Designing a minibinder against a phage portal protein

The target is a phage portal protein from Bacillota, or possibly one domain of it: MGKFTKFMKANKKKRENVFIEATETLIDPDTNKPLKWELRALDTREAQAIQDECTAEIPIGRTGQYRTKLNTQKYIAKLLCASVVYPDLYDKELQDSYGVATPEELIKEMIDDVGEYNALVDFVQKYNHLDKTLSEKVEEAKN

The starting design is a 76-residue minibinder: SENEETVEALKAKVQSLLAKYKAAKENGEDDKLDALVYNVQEAIDLLEKFIRFKGMDGYLQDVKDFEAELERLQDQ

The predicted pose of the binder on its target:
């Protein structure tokens, strides 16, 4: 048995997908209950890639220097779309039925109640443990 | 609510940094201005991030107002 056998990938526990009712406006005709959406956890590489894609260099006022800024709205939309396994937000027929061409547009049309959209954002952040860093920065800023 | 208290605290931080920028500019402390602009912008971004992640979009006008105030102060 090797030194690190217990750390090998085969022994790594996978986080299970979850099923939620994302919106009350899409009803399963067989159960008369909202359709279940399947969500997955993002891994570190995926979450970092989305953050990098949504980060831009923005001028520091008029100093000629630059800082990085996260496009938070874009980041949130991409985070949601990466988490959703079912329904397939990339399905062209589904996108066409809502008159959109991207998964980010589609999810906003399918969950067009802002309260339900925001509840999904909160769920996905907590499910991926992404809310802790924001809380820490907020507490630092208060003092 | 706890989230509203946090928004108000983050707004207060932005206001404090804007006041420091204004005072530094009025006192001719030109060597401090770039760092203060950076600090104001970072504080505004944190406020916006919190608002958007908590679905408190009604507070986004405060973010826009702070951005406009920083622009106005830089133009003075």
């Amino acid at each position: 048995m090797g030194k690190f056998t217990k750390f090998m990938k085969a022994n790594k526990k996978k986080r299970e997908n979850v099923f939620i009712e994302a919106t009350e406006t899409l009803i399963d005709p067989d159960t008369n209950k909202p359709l279940k959406w399947e969500l997955r956890a993002l891994d570190t590489r995926e979450a970092q890639a989305i953050q990098d894609e949504c980060t831009a260099e923005i001028p520091i006022g008029r100093t000629g220097q630059y800082r990085t800024k996260l496009n938070t709205q874009k980041y949130i939309a991409k985070l949601l779309c990466a988490s959703v396994v079912y329904p397939d937000l990339y399905d062209k027929e589904l996108q066409d039925s809502y008159g959109v061409a991207t998964p980010e547009e589609l999810i906003k049309e399918m969950i067009d109640d802002v309260g339900e959209y925001n509840a999904l954002v909160d769920f996905v952040q907590k499910y991926n443990h992404l809310d802790k860093t924001l809380s820490e920065k907020v507490e630092e800023a208060k003092n | 609510s706890e989230n509203e208290e946090t928004v108000e605290a983050l707004k207060a931080k932005v206001q404090s940094l804007l006041a420091k920028y204004k005072a530094a500019k009025e006192n001719g402390e030109d060597d401090k201005l770039d760092a203060l602009v950076y600090n104001v912008q970072e504080a505004i971004d944190l406020l916006e991030k919190f608002i958007r992640f908590k679905g408190m979009d009604g507070y986004l006008q405060d973010v826009k107002d702070f951005e406009a105030e920083l622009e106005r102060l830089q133009d003075q």

All structures and changes in binding described here are computer predictions, not measurements.

Problem: Binder Leu10 grazes target Val138 and Ala141, while binder Glu42 forms a salt bridge with target Arg67. What follows from changing leucine 10 to tryptophan and glutamate 42 to valine?

Solution: The predicted effect is negative, so the start remains the working design. The binder sits differently, with Trp10 against target Asp122 and Val42 against target Tyr75 and Ile76. The new hydrophobic groups may favor a competing pose.

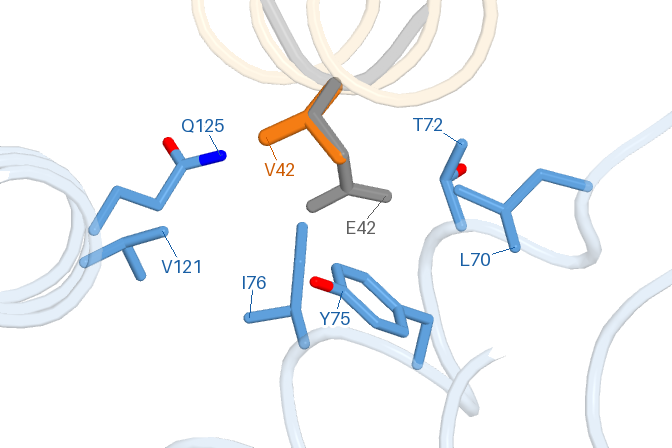
Glutamate 42 to valine, with the old binder overlaid on the new pose, shows the old side chain in gray, the new in orange and target residues, including Tyr75 and Ile76, in blue. Only one of the repeated predictions is pictured each time, with dashes for its possible hydrogen bonds; some don't hold up in repeat predictions, and the text doesn't count them.

Problem: Binder Thr6 hydrogen-bonds to target Lys142, and binder Leu46 rests on target Lys137 and Val138. How does a candidate with threonine 6 to serine and leucine 46 to aspartate fare?

Solution: The predicted effect is about neutral, and neither substitution is kept. Ser6 meets target Val138, and Asp46 gains a salt bridge to target Lys137, perhaps offsetting the lost hydrogen bond.

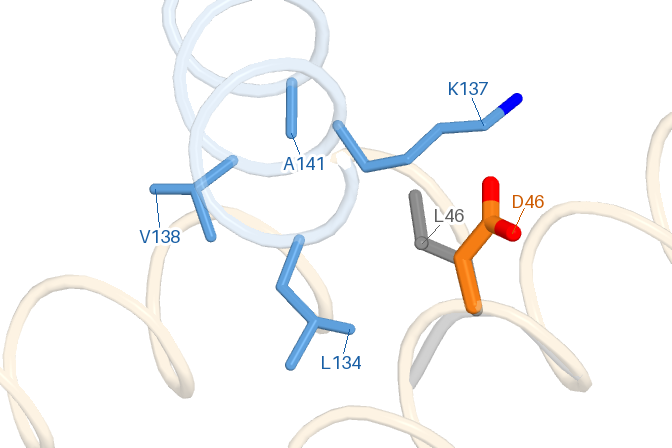
Leucine 46 to aspartate is shown beside target Lys137 and Val138.

Problem: In the binder's third helix, Asp75 pairs with target Arg62. What does aspartate 75 to serine do?

Solution: It has a negative predicted effect. Ser75 hardly reaches Arg62, which also loses its bonds to binder Glu71 and Gln74. The aspartate probably holds this loop arginine in place for its neighbors.

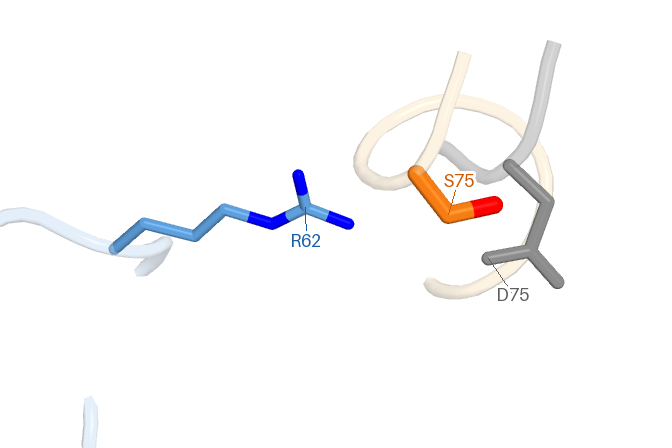
Aspartate 75 to serine appears with target Arg62.

Problem: Binder Lys13 brushes target Ala141, and binder Phe53 nestles among target Thr72, Tyr75, Ile76, Gln125 and Leu134. What about lysine 13 to arginine with phenylalanine 53 to valine?

Solution: The prediction is negative. Arg13 stays peripheral, while Val53 retains only target Leu134, suggesting that valine is too small for this largely hydrophobic pocket.

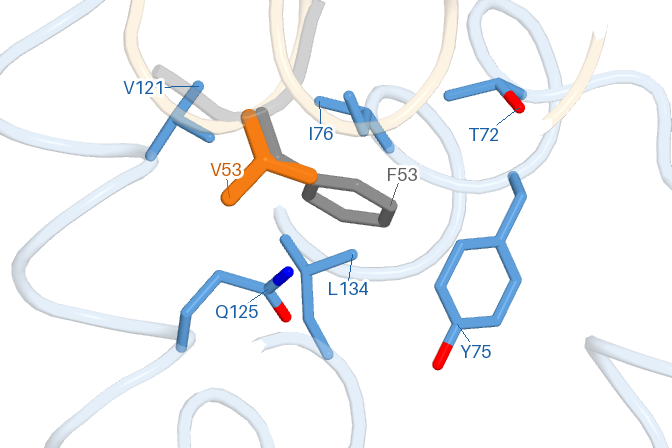
Phenylalanine 53 to valine is shown with target Tyr75, Ile76 and Leu134.

Problem: Binder Glu48 pairs with target Lys69, and the backbone of binder loop residue Gly55 hydrogen-bonds to target Asn118. What comes of glutamate 48 to aspartate and glycine 55 to isoleucine?

Solution: The predicted effect is strongly negative, and the binder cannot be placed reliably. Aspartate may fall short of the lysine, or branched isoleucine may strain the loop.

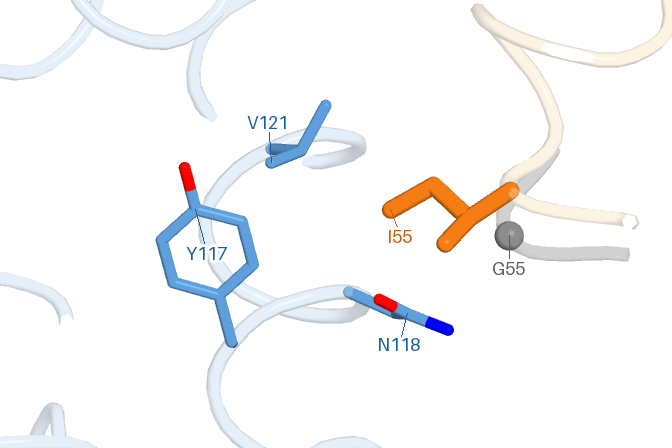
Glycine 55 to isoleucine appears near target Asn118.

Problem: Binder Leu46 lies against target Lys137 and Val138, and binder Asp75 pairs with target Arg62. How do leucine 46 to threonine and aspartate 75 to glutamate fare?

Solution: Their predicted effect is negative. Thr46 loses target Val138, and Glu75 only skims the arginine, so charge without suitable geometry seems insufficient.

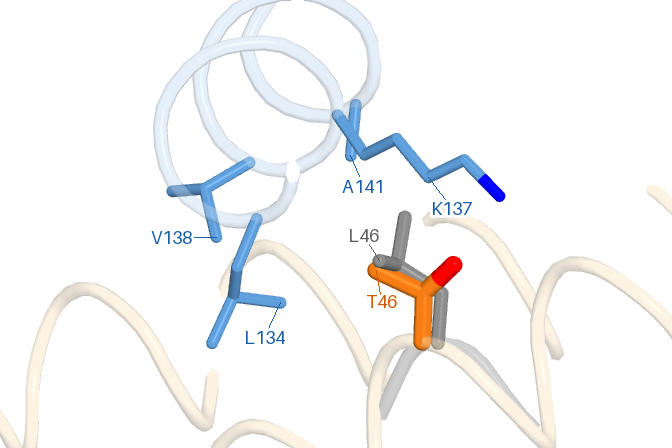
Leucine 46 to threonine is drawn with target Lys137 and Val138.

Problem: Binder Glu42 pairs with target Arg67, while binder Lys49 touches target Leu134 near the like-charged target Lys137. What happens with glutamate 42 to serine and lysine 49 to arginine?

Solution: A negative effect is predicted. Ser42 makes no lasting contact, and Arg49 keeps the lysine's neighbors, so a salt bridge goes while the likely repulsion stays.

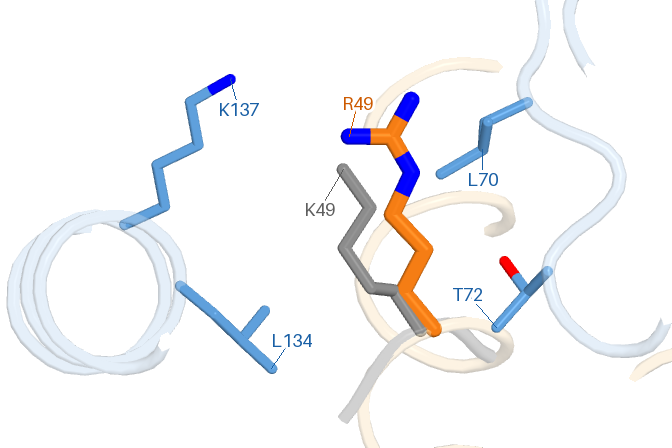
Lysine 49 to arginine is shown beside target Leu134 and Lys137.

Problem: Binder Phe53 occupies the pocket around target Ile76, and binder Gly55 bonds to target Asn118. What results from phenylalanine 53 to tyrosine and glycine 55 to aspartate?

Solution: The predicted effect is sharply negative, with no dependable pose. Burying a hydroxyl or losing glycine's flexibility could be responsible.

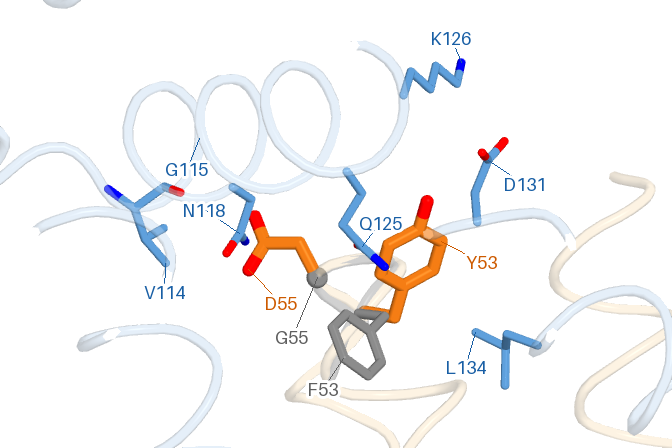
Phenylalanine 53 to tyrosine and glycine 55 to aspartate are overlaid on the earlier pose, with target Asn118, Gln125 and Leu134.

Problem: Binder Asp34 touches target Thr63, while binder Gln41 lies against target Ile60 and hydrogen-bonds to target Arg67. What do aspartate 34 to glutamate and glutamine 41 to glutamate bring?

Solution: The pair is negative in prediction. Glu34 keeps target Thr63, while Glu41 leaves target Ile60, bonds to the target's Gly61 backbone and pairs with its Arg67. These contacts do not readily explain the decline.

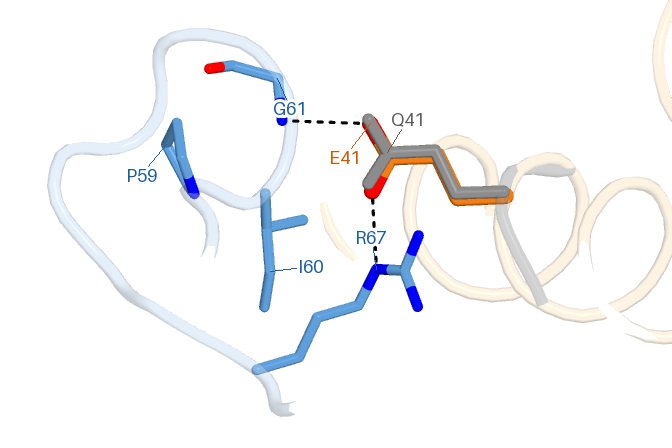
Glutamine 41 to glutamate appears with target Ile60, Gly61 and Arg67.

Problem: Binder Asp45 bridges target Arg67 and Lys69, and binder Arg52 rests on target Thr72 and Gln73. What about aspartate 45 to serine with arginine 52 to tyrosine?

Solution: A large negative effect is predicted, and the pose becomes uncertain. One plausible cause is that neutral serine cannot replace the aspartate's salt bridges.

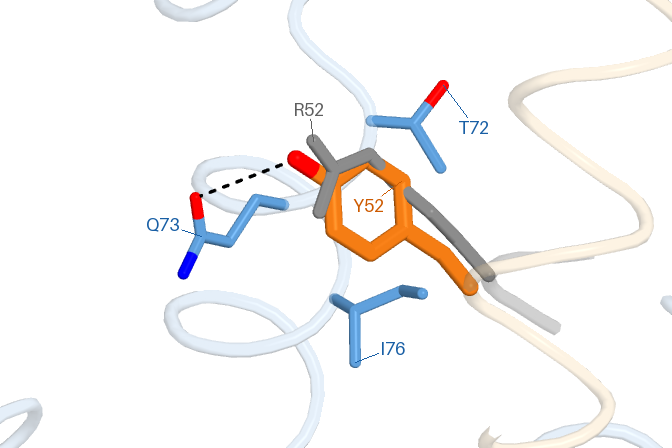
Arginine 52 to tyrosine is shown with target Thr72 and Gln73.

Problem: Binder Glu42 and Asp45 share target Arg67, with Asp45 also reaching target Lys69. How does a candidate with glutamate 42 to aspartate and aspartate 45 to asparagine do?

Solution: Its predicted effect is strongly negative, and no reliable arrangement emerges. Shortening one acid and neutralizing the other probably undermines recognition of this basic target strand.

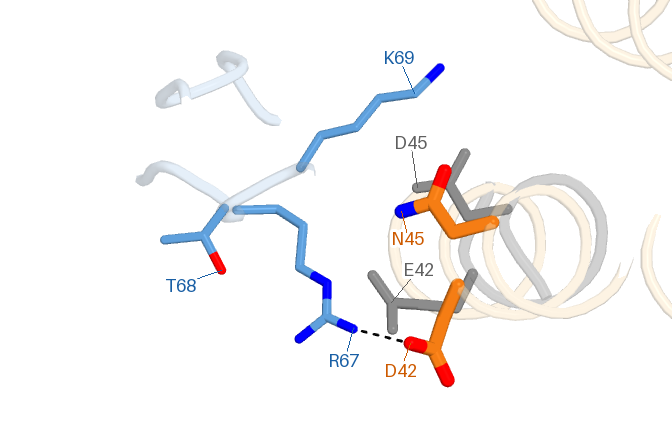
Glutamate 42 to aspartate and aspartate 45 to asparagine appear beside target Arg67 and Lys69.

Problem: Binder Gln41 contacts target Ile60 and Arg67, and binder Lys49 sits on target Leu134 near target Lys137. What follows from glutamine 41 to glutamate and lysine 49 to methionine?

Solution: The predicted effect is positive, and both enter the working design. Glu41 keeps the target's Ile60, bonds to its Gly61 backbone and forms a salt bridge with its Arg67. Met49 covers target Leu134 without a repelling charge. Better charge matching at either site may explain the gain.

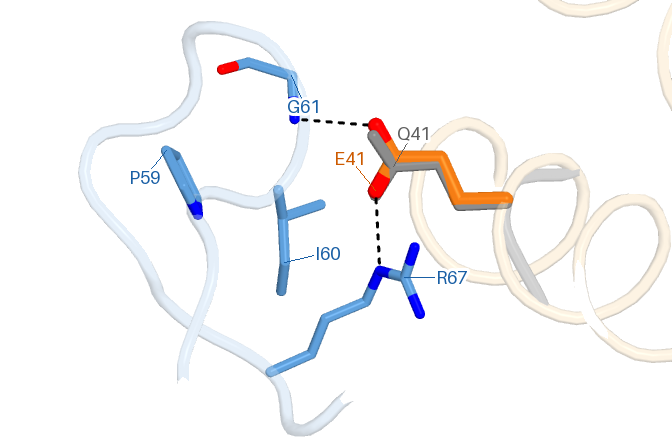
Glutamine 41 to glutamate is drawn with target Ile60, Gly61 and Arg67.

Problem: Binder Asp34 touches target Thr63, and binder Glu48 pairs with target Lys69. What comes of aspartate 34 to leucine and glutamate 48 to tyrosine?

Solution: The prediction is strongly negative. Leu34 meets target Thr63 and Gln65, and Tyr48 lies on target Thr72. This packing apparently cannot repay the lost salt bridge.

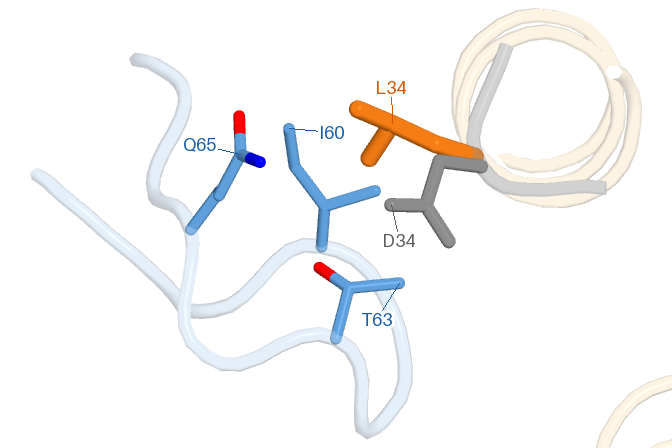
Aspartate 34 to leucine is shown near target Thr63 and Gln65.

Problem: Binder Arg52 rests on target Thr72 and Gln73, and binder Gln74 bonds to the target's Arg62 backbone. How do arginine 52 to tyrosine and glutamine 74 to glutamate fare?

Solution: A positive effect is predicted, and both are kept. Their contacts persist, though binder Glu71 loses its salt bridge to target Arg62. The contacts give no clear reason, but a more negative binder may suit this basic surface. Tyrosine's acceptance here also points to the loss of binder Asp45 as the trouble in its earlier pairing.

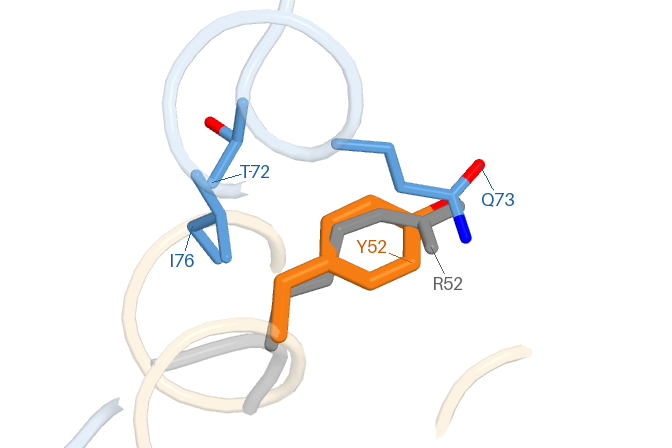
Arginine 52 to tyrosine appears with target Thr72, Gln73 and Ile76.

Problem: Binder Phe53 contacts target Thr72, Tyr75, Ile76, Gln125 and Leu134. What does phenylalanine 53 to tryptophan do?

Solution: Its predicted effect is positive, and it joins the working design. Trp53 gives up target Thr72, keeps the rest and reaches target Leu79 and Val121. The larger ring probably fills the pocket better.

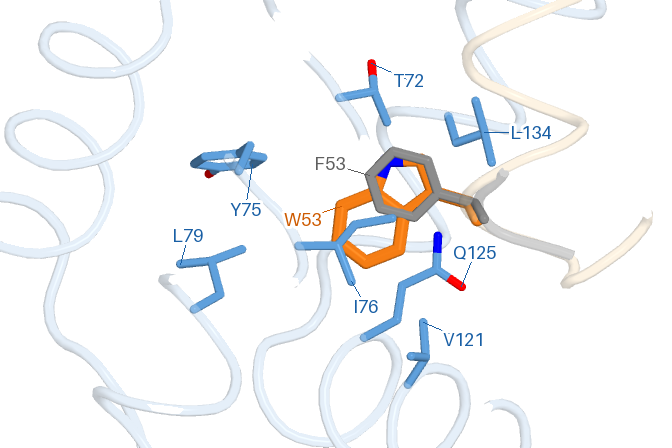
Phenylalanine 53 to tryptophan is shown among target Tyr75, Ile76, Leu79 and Val121.

Problem: Binder Glu41 engages target Ile60, Gly61 and Arg67, and binder Trp53 extends to target Leu79 and Val121. What about glutamate 41 to tyrosine with tryptophan 53 to tyrosine?

Solution: The predicted effect is heavily negative. Tyr41 keeps the same neighbors without the polar bonds. Tyr53 hydrogen-bonds to target Gln125 but loses target Leu79 and Val121. Both losses plausibly matter.

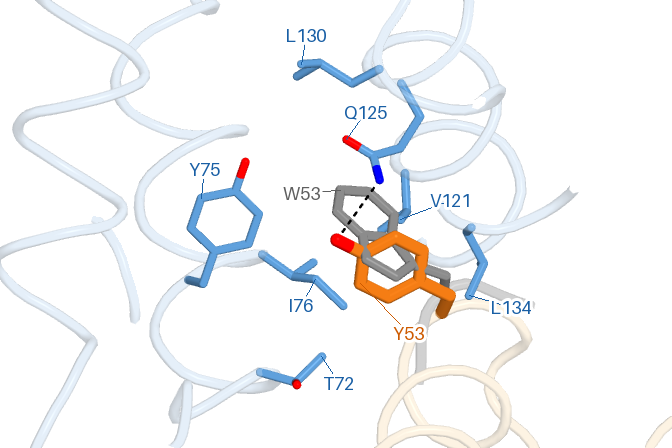
Tryptophan 53 to tyrosine is drawn with target Ile76, Gln125 and Leu134.

Problem: Binder Glu41 pairs with target Arg67, and binder Trp53 fills the pocket lined by target Tyr75 and Leu79. What results from glutamate 41 to glutamine and tryptophan 53 to phenylalanine?

Solution: These reversions have a strongly negative predicted effect. Gln41 touches target Arg67 and Lys69 with no salt bridge, and Phe53 shifts from target Tyr75 and Leu79 toward target Leu130. Less charge and less bulk likely loosen the fit.

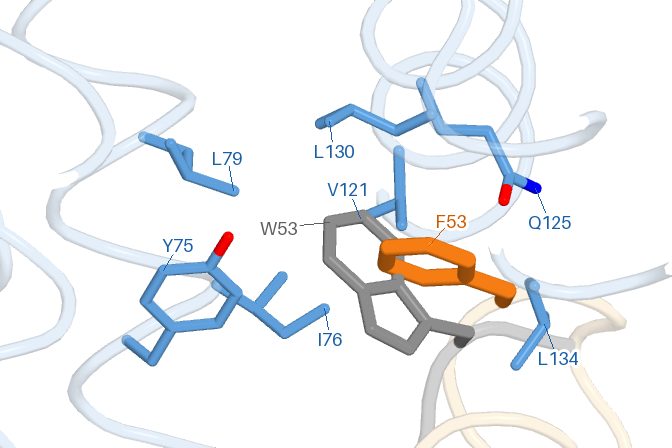
Tryptophan 53 to phenylalanine appears with target Tyr75, Leu79 and Leu130.

The best design overall carries Glu41, Met49, Tyr52, Trp53 and Glu74, with a strongly positive predicted effect relative to the start: SENEETVEALKAKVQSLLAKYKAAKENGEDDKLDALVYNVEEAIDLLEMFIYWKGMDGYLQDVKDFEAELERLEDQ

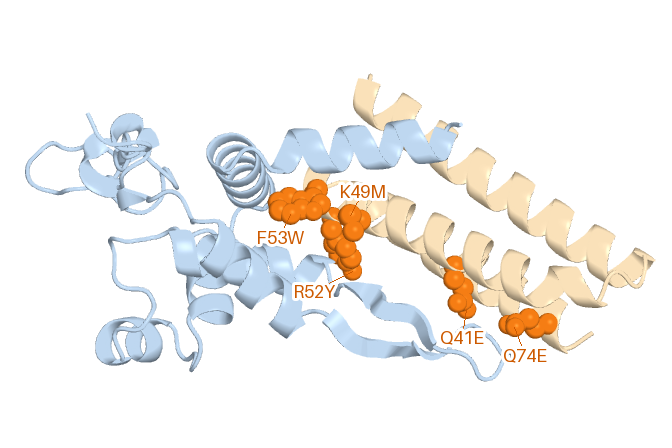
The final complex shows the target in pale blue, the binder in pale orange and the substituted side chains as orange spheres.

The predictions favor a binder whose second helix carries most of the interface. Its acidic Glu41, Glu42, Asp45 and Glu48 face the target strand bearing Arg67 and Lys69, while its Val37 and Tyr38 cover target Ile60. Further along, they favor a large aromatic, tryptophan, at binder position 53 for the pocket between target helices. Uncharged Met49 on target Leu134 and Tyr52 on target Thr72 and Gln73 also fit, though neither is tested alone. On the binder's third helix, Asp75 and Glu74 hold target Arg62.

The predictions disfavor neutralizing or resizing the salt-bridging acids, shrinking binder position 53 and replacing binder Gly55, and they hint against a positive charge beside target Lys137. Most of these cautions rest on paired substitutions, so each position's share remains an inference.